# A nanobody against the helical face of Acinetobacter LprI

The N-terminal domain-containing protein of the lysozyme inhibitor LprI type from Acinetobacter poses a mixed chemical problem. Its helices display leucines and aromatic rings close to aspartates and glutamates. A binder has to cover nonpolar surface without stripping water from charges that it cannot compensate.

Target sequence: MKKAFVLIGLFISSHCFATYNQDFEKEYLRILDGSTEKLLKEHEFNESYKGQELSEAEWKEAKKIQCDGMKAEFAFYQLVTSRFDEFVAYQKQNNLEMVYDESRYIQEFTNLKKMMSDPENECN

Starting nanobody (VHH): QLQLVESGGGLVQAGGSLRLSCTASGSTFDMGWFRQGPGKEREFVAYIAQSGRSTYYADSVKGRFTISRDNAKNTLYLQMNSLKSEDTAVYYCAAERDMSDREFVWGKGTRVTVSS

This is the structural model for those sequences.
Amino acid sequence: MKKAFVLIGLFISSHCFATYNQDFEKEYLRILDGSTEKLLKEHEFNESYKGQELSEAEWKEAKKIQCDGMKAEFAFYQLVTSRFDEFVAYQKQNNLEMVYDESRYIQEFTNLKKMMSDPENECN
Amino acid sequence: QLQLVESGGGLVQAGGSLRLSCTASGSTFDMGWFRQGPGKEREFVAYIAQSGRSTYYADSVKGRFTISRDNAKNTLYLQMNSLKSEDTAVYYCAAERDMSDREFVWGKGTRVTVSS
């Protein structure tokens, strides 16, 4: 009886084993896939108007594309910095290498928040 | 340093098929295929999210081309069916290293020629 409880305790004490729940994966994939579409639209827009002056309507479209991209980046950094252990577990399970350590992801999020707080980058 | 090597280009008759491959020297975020035809600007062909779940295609290739990836092999594929003469181009593999950089790493390209 006591030996069985000790074994159960050992399984509990291994909770530092990196895992992620289904809600993290669902939200991560939603953010990732959405950001890919927005980045492609940004690339296409920039190539179409490279070296040209934009009309007022084209400038509004450019601003929206930029804002959608920044919102996607914000959602990504907010998720991965707030749930970093799950992010690491996801990367490992999917044979993906970490690009940064945790402190670097936090720094990049801080830099993004500063950029988004500039009135010139308003996306309200 | 991330490097990309394309293969599988060649000469093919209109209506034929080719499969392109691109091997990365390490893991990548999103990946895609671009092409540059004779006397033309480089244009988007297909793109695939890091997960492999979401794919995006230029209208000119939808229904004929299929992009896929194998993250365990760091390899990107482009299956090209029902090829047309206007598909003649140098095809480039592109990869992102992460979401914040947005800078593409490019391969040197593989030539596809479609004869009529």

All structures and effects described here come from computation, not from experiment. Numbering is sequential along each chain, without an antibody scheme. Each candidate is built on, and compared with, the best design so far, called the parent.

## The helix around target Asp33 and Thr36

The first candidate carries p.Ser51Asp and ranks far worse. Binder Ser51 only grazes target Leu29, Leu32, Asp33 and Tyr90, and with aspartate no reliable pose emerges. Repulsion from Asp33 is a possible cause in this parent's arrangement.

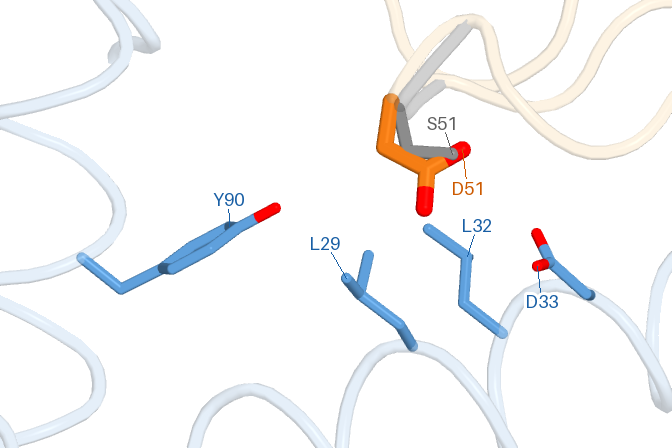
The p.Ser51Asp variant is laid onto the parent's pose, with the old side chain gray, the new one orange and target Leu29, Leu32, Asp33 and Tyr90 blue. Only one of the repeated predictions is pictured each time, with dashes for its possible hydrogen bonds; only those that persist from model to model count as bonds in the text.

The change p.Tyr56Thr is predicted to be damaging. The tyrosine lies against target Thr36, Glu37 and Leu40, whereas the threonine variant cannot be placed with confidence. The starting interface may depend on the ring's reach.

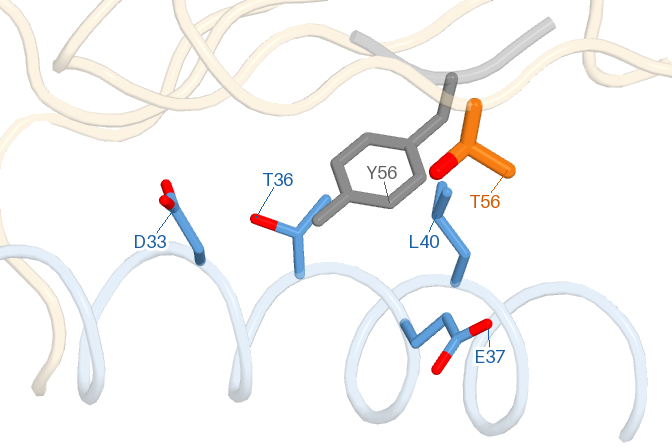
The change p.Tyr56Thr appears beside target Asp33, Thr36, Glu37 and Leu40.

With p.Asp30Leu and p.Ser54Asn, predicted affinity decreases. In the parent, binder Asp30 and Ser54 form hydrogen bonds with target Thr36 and Asp33, respectively. A leucine side chain cannot make such a bond, but the new pose is uncertain and neither change can be singled out.

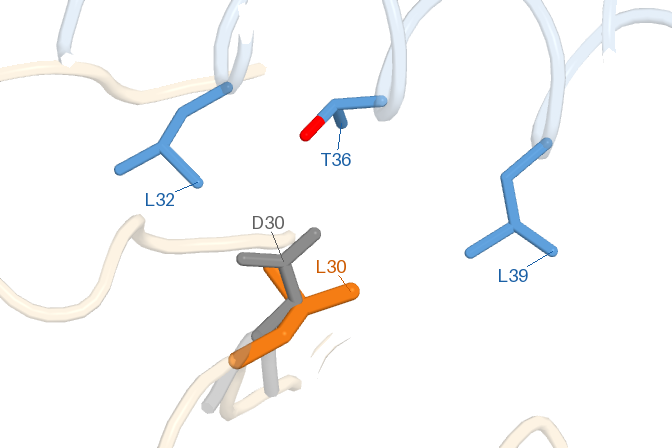
Target Leu32, Thr36 and Leu39 are drawn around p.Asp30Leu.

Combining p.Ala49His with p.Glu96Arg gives a candidate that ranks better and becomes the parent. Binder Ala49 scarcely reaches target Asp33 and Thr36, while histidine rests against target Leu32. Arginine likewise settles on target Leu39, which the glutamate only brushed. Fuller packing and less negative charge facing an acidic surface may outweigh two losses: the bond from binder Asp30 to target Thr36, and the contact of binder Tyr47 with target Leu40.

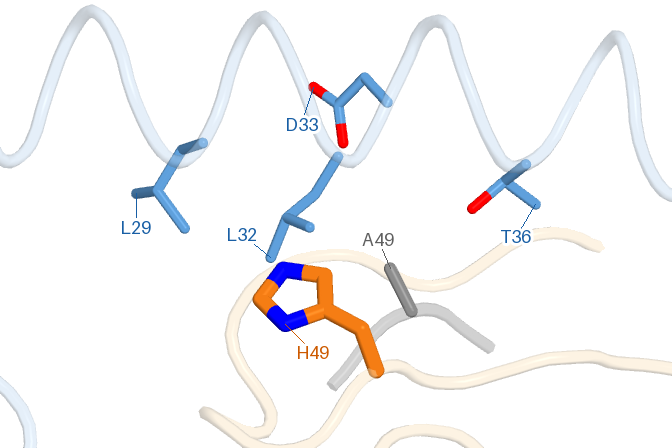
The change p.Ala49His is shown with target Leu29, Leu32, Asp33 and Thr36.

## The acidic flanks and the leucines between them

The change p.Ser100Arg is predicted to be tolerated, without gain, so the parent stays. Like serine, arginine touches target Tyr77. It adds salt bridges to target Glu73 and Glu108, a hydrogen bond to the Glu108 backbone and contact with target Leu112. The cost of desolvating and ordering a long side chain may cancel these additions.

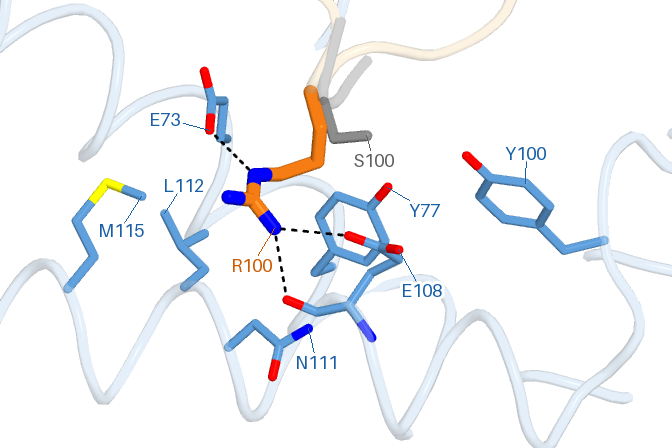
The change p.Ser100Arg appears with target residues including Glu73, Tyr77, Glu108 and Leu112.

For p.Tyr47His with p.Ser54Phe, the predicted effect is negative. Either ring at binder position 47 contacts target Thr36, while position 54 trades a hydrogen bond to target Asp33 for packing against target Leu29. Nonpolar bulk beside a carboxylate could be costly, as could the smaller ring at 47.

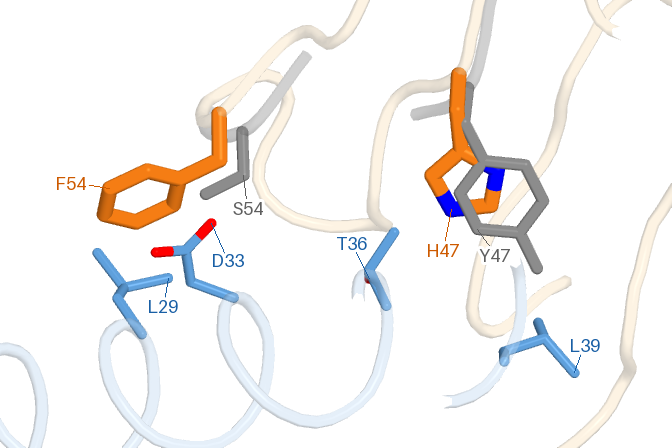
The changes p.Tyr47His and p.Ser54Phe are shown with target Leu29, Asp33, Thr36 and Leu39.

The pair p.Arg53Phe and p.Arg102Asp is predicted to be very harmful. Binder Arg53 pairs with target Glu25, and binder Arg102 with target Glu73. Removing both positive charges, and reversing one, plausibly explains why no dependable complex is found.

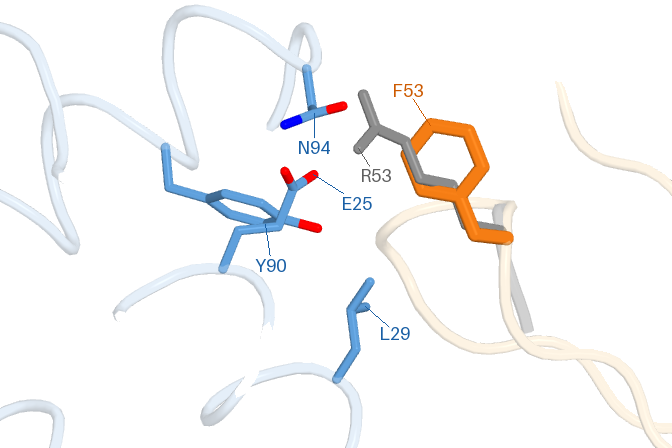
Target Glu25, Leu29, Tyr90 and Asn94 are drawn around p.Arg53Phe.

A candidate with p.Gln50Ile and p.Arg96Leu ranks far worse. Binder Gln50 hydrogen-bonds to target Gln91 and touches target Leu96, while binder Arg96 lies on target Leu39. The replacements leave the pose unresolved, suggesting that a neighboring leucine is not reason enough to make a residue purely hydrophobic.

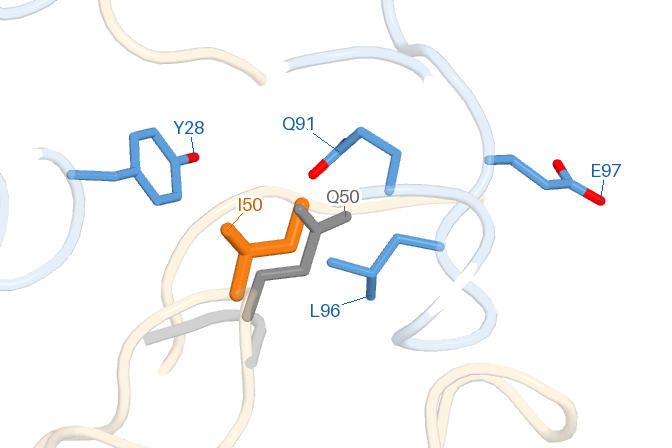
The change p.Gln50Ile appears beside target Tyr28, Gln91, Leu96 and Glu97.

Predicted affinity decreases sharply with p.Phe29Tyr and p.Arg96Ser, and no convincing pose remains. Binder Phe29 nestles against target Leu32 and Phe76, where an added hydroxyl might lack a partner. Serine is probably too short to replace arginine on target Leu39. Either change could be responsible.

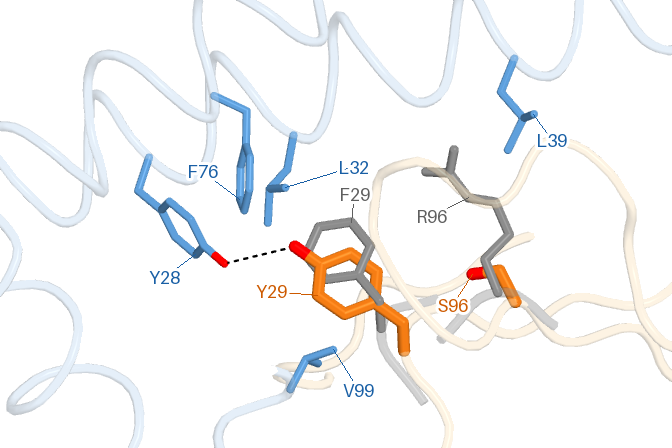
The changes p.Phe29Tyr and p.Arg96Ser are shown with target Tyr28, Leu32, Leu39, Phe76 and Val99.

## The binder's second loop and its neighbors

Together, p.Ser54Asp and p.Tyr56Phe are predicted to be harmless, though they are not kept. Both give up hydrogen bonds to target Asp33, and the new aspartate puts a like charge beside it. Binder Asn71 also leaves target Leu96. The ring at 56 still covers target Asp33 and Thr36, but the contacts do not explain why the losses cost so little.

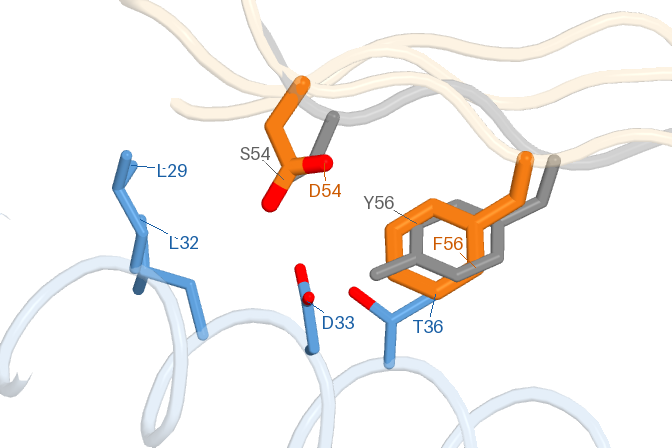
Target Leu29, Leu32, Asp33 and Thr36 are drawn with p.Tyr56Phe and p.Ser54Asp.

The predicted effect of p.Tyr47Arg with p.Ser51Gly is strongly negative. In the parent, binder Tyr47 meets target Thr36 and binder Ser51 meets target Tyr90. The candidate has no trustworthy placement, perhaps because it loses an aromatic surface, gains loop flexibility, or both.

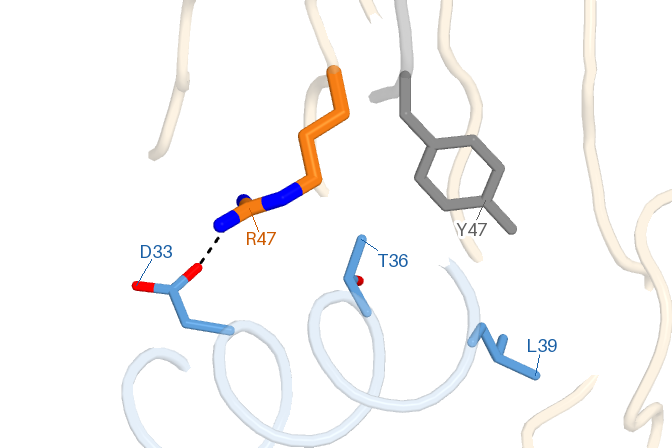
The change p.Tyr47Arg appears beside target Asp33, Thr36 and Leu39.

With p.Arg53Lys, predicted affinity increases, and this candidate becomes the parent. Lysine keeps the salt bridge to target Glu25, adding contact with target Leu29 and a hydrogen bond to target Asn94, which binder Ser51 now touches too. Binder Tyr56 loses its bond to target Asp33, and binder Asn71 its contact with target Leu96. The compact ammonium group seems to fit here better than a broad guanidinium.

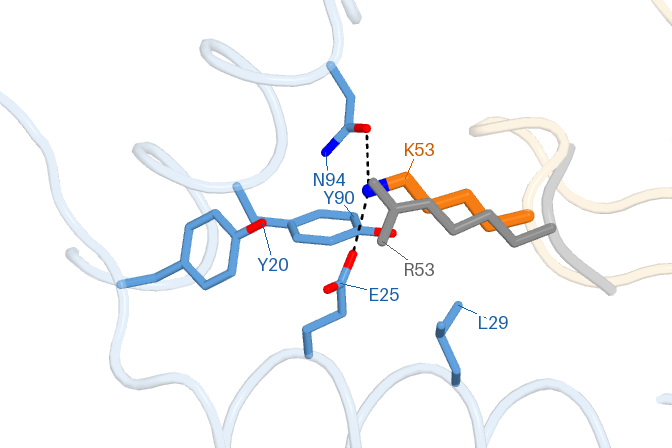
The change p.Arg53Lys is shown with target Tyr20, Glu25, Leu29, Tyr90 and Asn94.

On this parent, p.Ser51Asp ranks about the same and is not retained. Aspartate keeps serine's hydrogen bond and packing with target Tyr90 but loses target Asn94. Binder Tyr47 gains contact with target Leu39, and binder Tyr56 bonds to target Asp33 again. The same change was very damaging at the start, so its effect apparently depends on how the surrounding loop is seated.

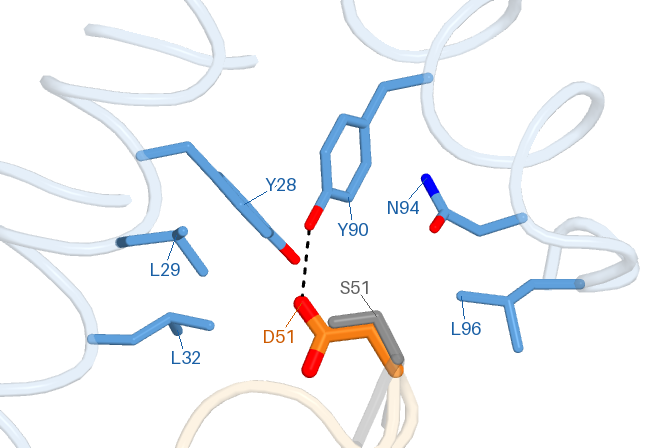
Target residues including Leu29, Leu32, Tyr90 and Asn94 are drawn around p.Ser51Asp.

## The third loop and the rim of the second

The changes p.Tyr56Val and p.Ser100Gly are predicted to be tolerated, leaving the parent in place. Tyrosine covered target Thr36 and Leu40, whereas valine hardly reaches Thr36. Serine's backbone bonded to target Tyr77, whereas glycine only skims target Glu73 and Tyr77. Neither side chain appears essential in this parent.

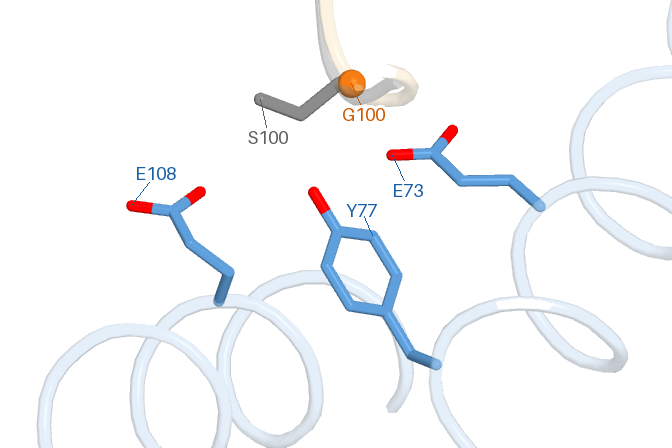
The change p.Ser100Gly appears beside target Glu73, Tyr77 and Glu108.

Pairing p.Ser51Ile with p.Met99Leu is predicted to be severely damaging. Isoleucine adds contact with target Tyr28 but forfeits the hydrogen bond to target Tyr90. Leucine keeps methionine's contacts with target Ser35, Glu73 and Phe76 but misses Tyr77. Although binder Tyr47 gains target Leu39, binder Lys53 loses target Leu29 and Asn94. A disturbed second loop may contribute, as may branching at 99.

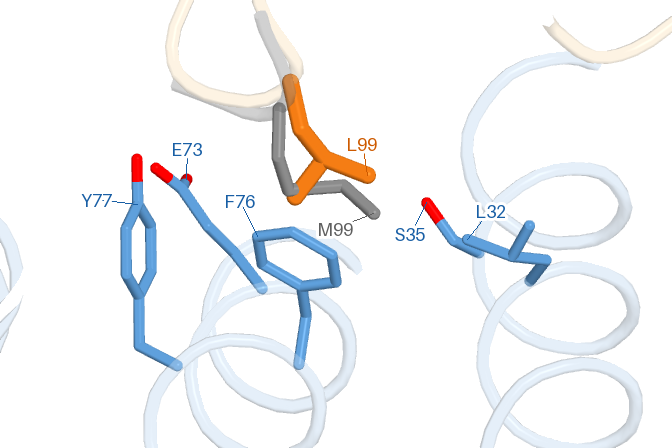
The change p.Met99Leu is shown with target Leu32, Ser35, Glu73, Phe76 and Tyr77.

For p.Arg96Gln the predicted effect is neutral, and arginine stays. Both residues lie against target Leu39, suggesting that a positive charge is not required. Binder Tyr56 and Ser100 gain hydrogen bonds to target Asp33 and Tyr77, respectively. Binder His49 loses its bond to the target Leu32 backbone, and binder Met99 its contact with Tyr77.

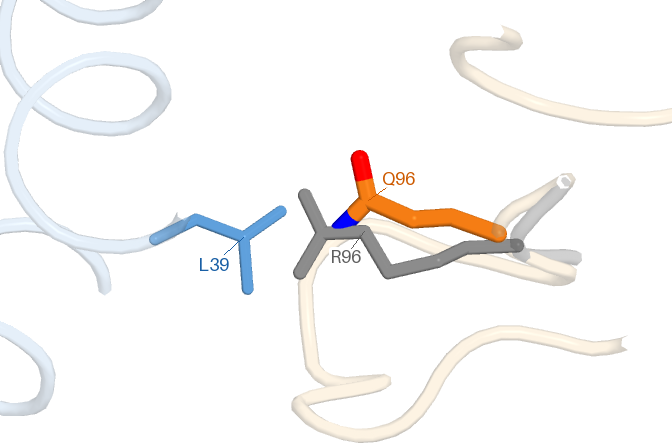
Target Leu39 is drawn beside p.Arg96Gln.

The combination of p.Ser54Gly and p.Arg97Glu is predicted to be helpful and is carried forward. The serine bonded to target Asp33 and the arginine grazed target Val99, yet neither replacement makes lasting contact. Binder Ser100 gains hydrogen bonds to target Glu73 and Tyr77, while binder His49 loses its bond to the target Leu32 backbone and binder Met99 leaves Tyr77. The benefit may be indirect, through loop conformation, and cannot be assigned to either change.

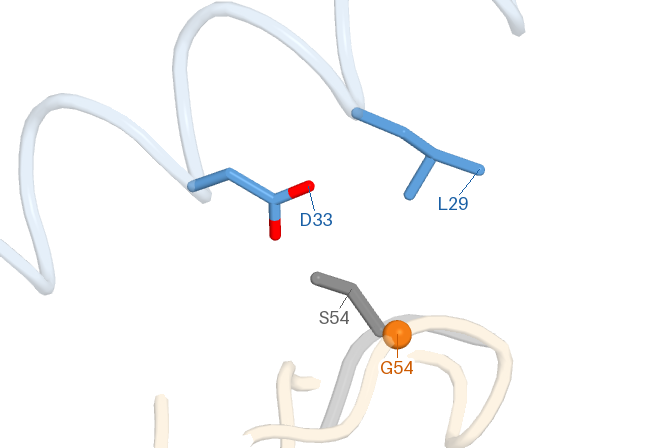
The change p.Ser54Gly appears beside target Leu29 and Asp33.

With p.Met99Tyr and p.Arg102Asn, the candidate ranks far worse. Tyrosine retains methionine's packing, adds target Leu32, and hydrogen-bonds to target Ser35 and the Ala72 backbone. Asparagine merely brushes target Leu39, where arginine bridged target Glu42 and Glu73, bonded to the Gly69 backbone and lay against Gly69 and Met70. Losing that network is the likelier cause, although tyrosine is not tested alone.

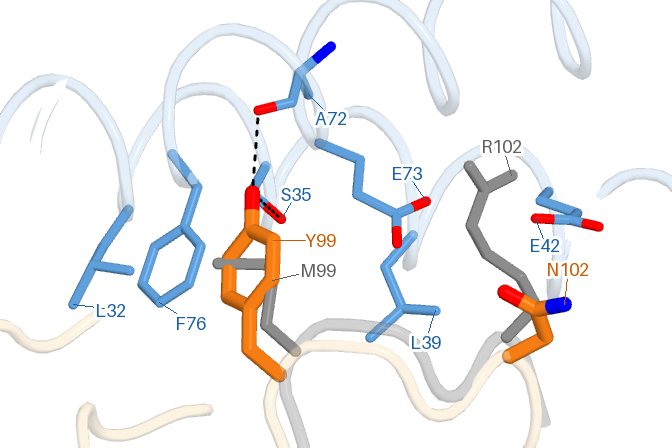
The changes p.Met99Tyr and p.Arg102Asn are shown with target residues including Ser35, Leu39, Glu42, Glu73 and Phe76.

## The whole interface

The best design carries p.Ala49His, p.Arg53Lys, p.Ser54Gly, p.Glu96Arg and p.Arg97Glu. It ranks far better than the start, and its interface is modelled with confidence.

Final sequence: QLQLVESGGGLVQAGGSLRLSCTASGSTFDMGWFRQGPGKEREFVAYIHQSGKGTYYADSVKGRFTISRDNAKNTLYLQMNSLKSEDTAVYYCAAREDMSDREFVWGKGTRVTVSS

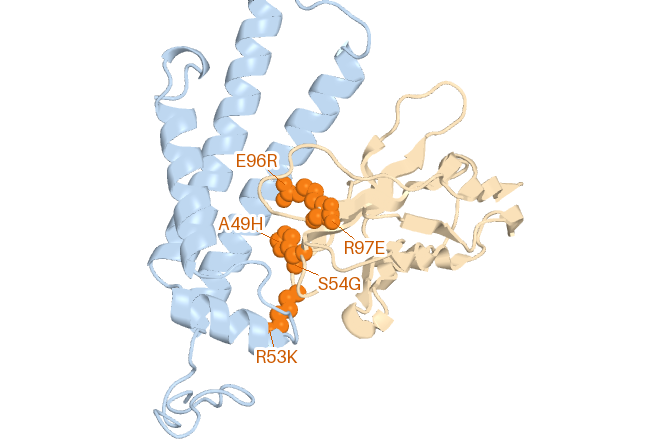
The final complex shows the target in pale blue, the binder in pale orange and side chains that differ from the start as orange spheres.

The predictions favor a positive charge at each acidic flank: binder Lys53 at target Glu25, where lysine outperforms arginine, and binder Arg102 at target Glu42 and Glu73. Between them, binder Phe29 and Met99 supply nonpolar cover for target Phe76, although these two and Arg102 were only changed in pairs.

Nearby, the favored side chains combine packing with polarity. Binder His49 covers target Leu32 and bonds to Asp33 and Thr36, binder Gln50 rests on target Leu96, and the small binder Ser51 bonds to target Tyr90. At binder position 96, a long polar residue, arginine or glutamine, suits target Leu39. Binder positions 56 and 100 accept more variety in the improved designs.

The predictions argue against removing the flanking cations, and suggest caution with branched hydrophobic residues at binder positions 50 and 51. Extra contacts alone do not ensure higher predicted affinity, and a change judged on one parent may need judging again on another.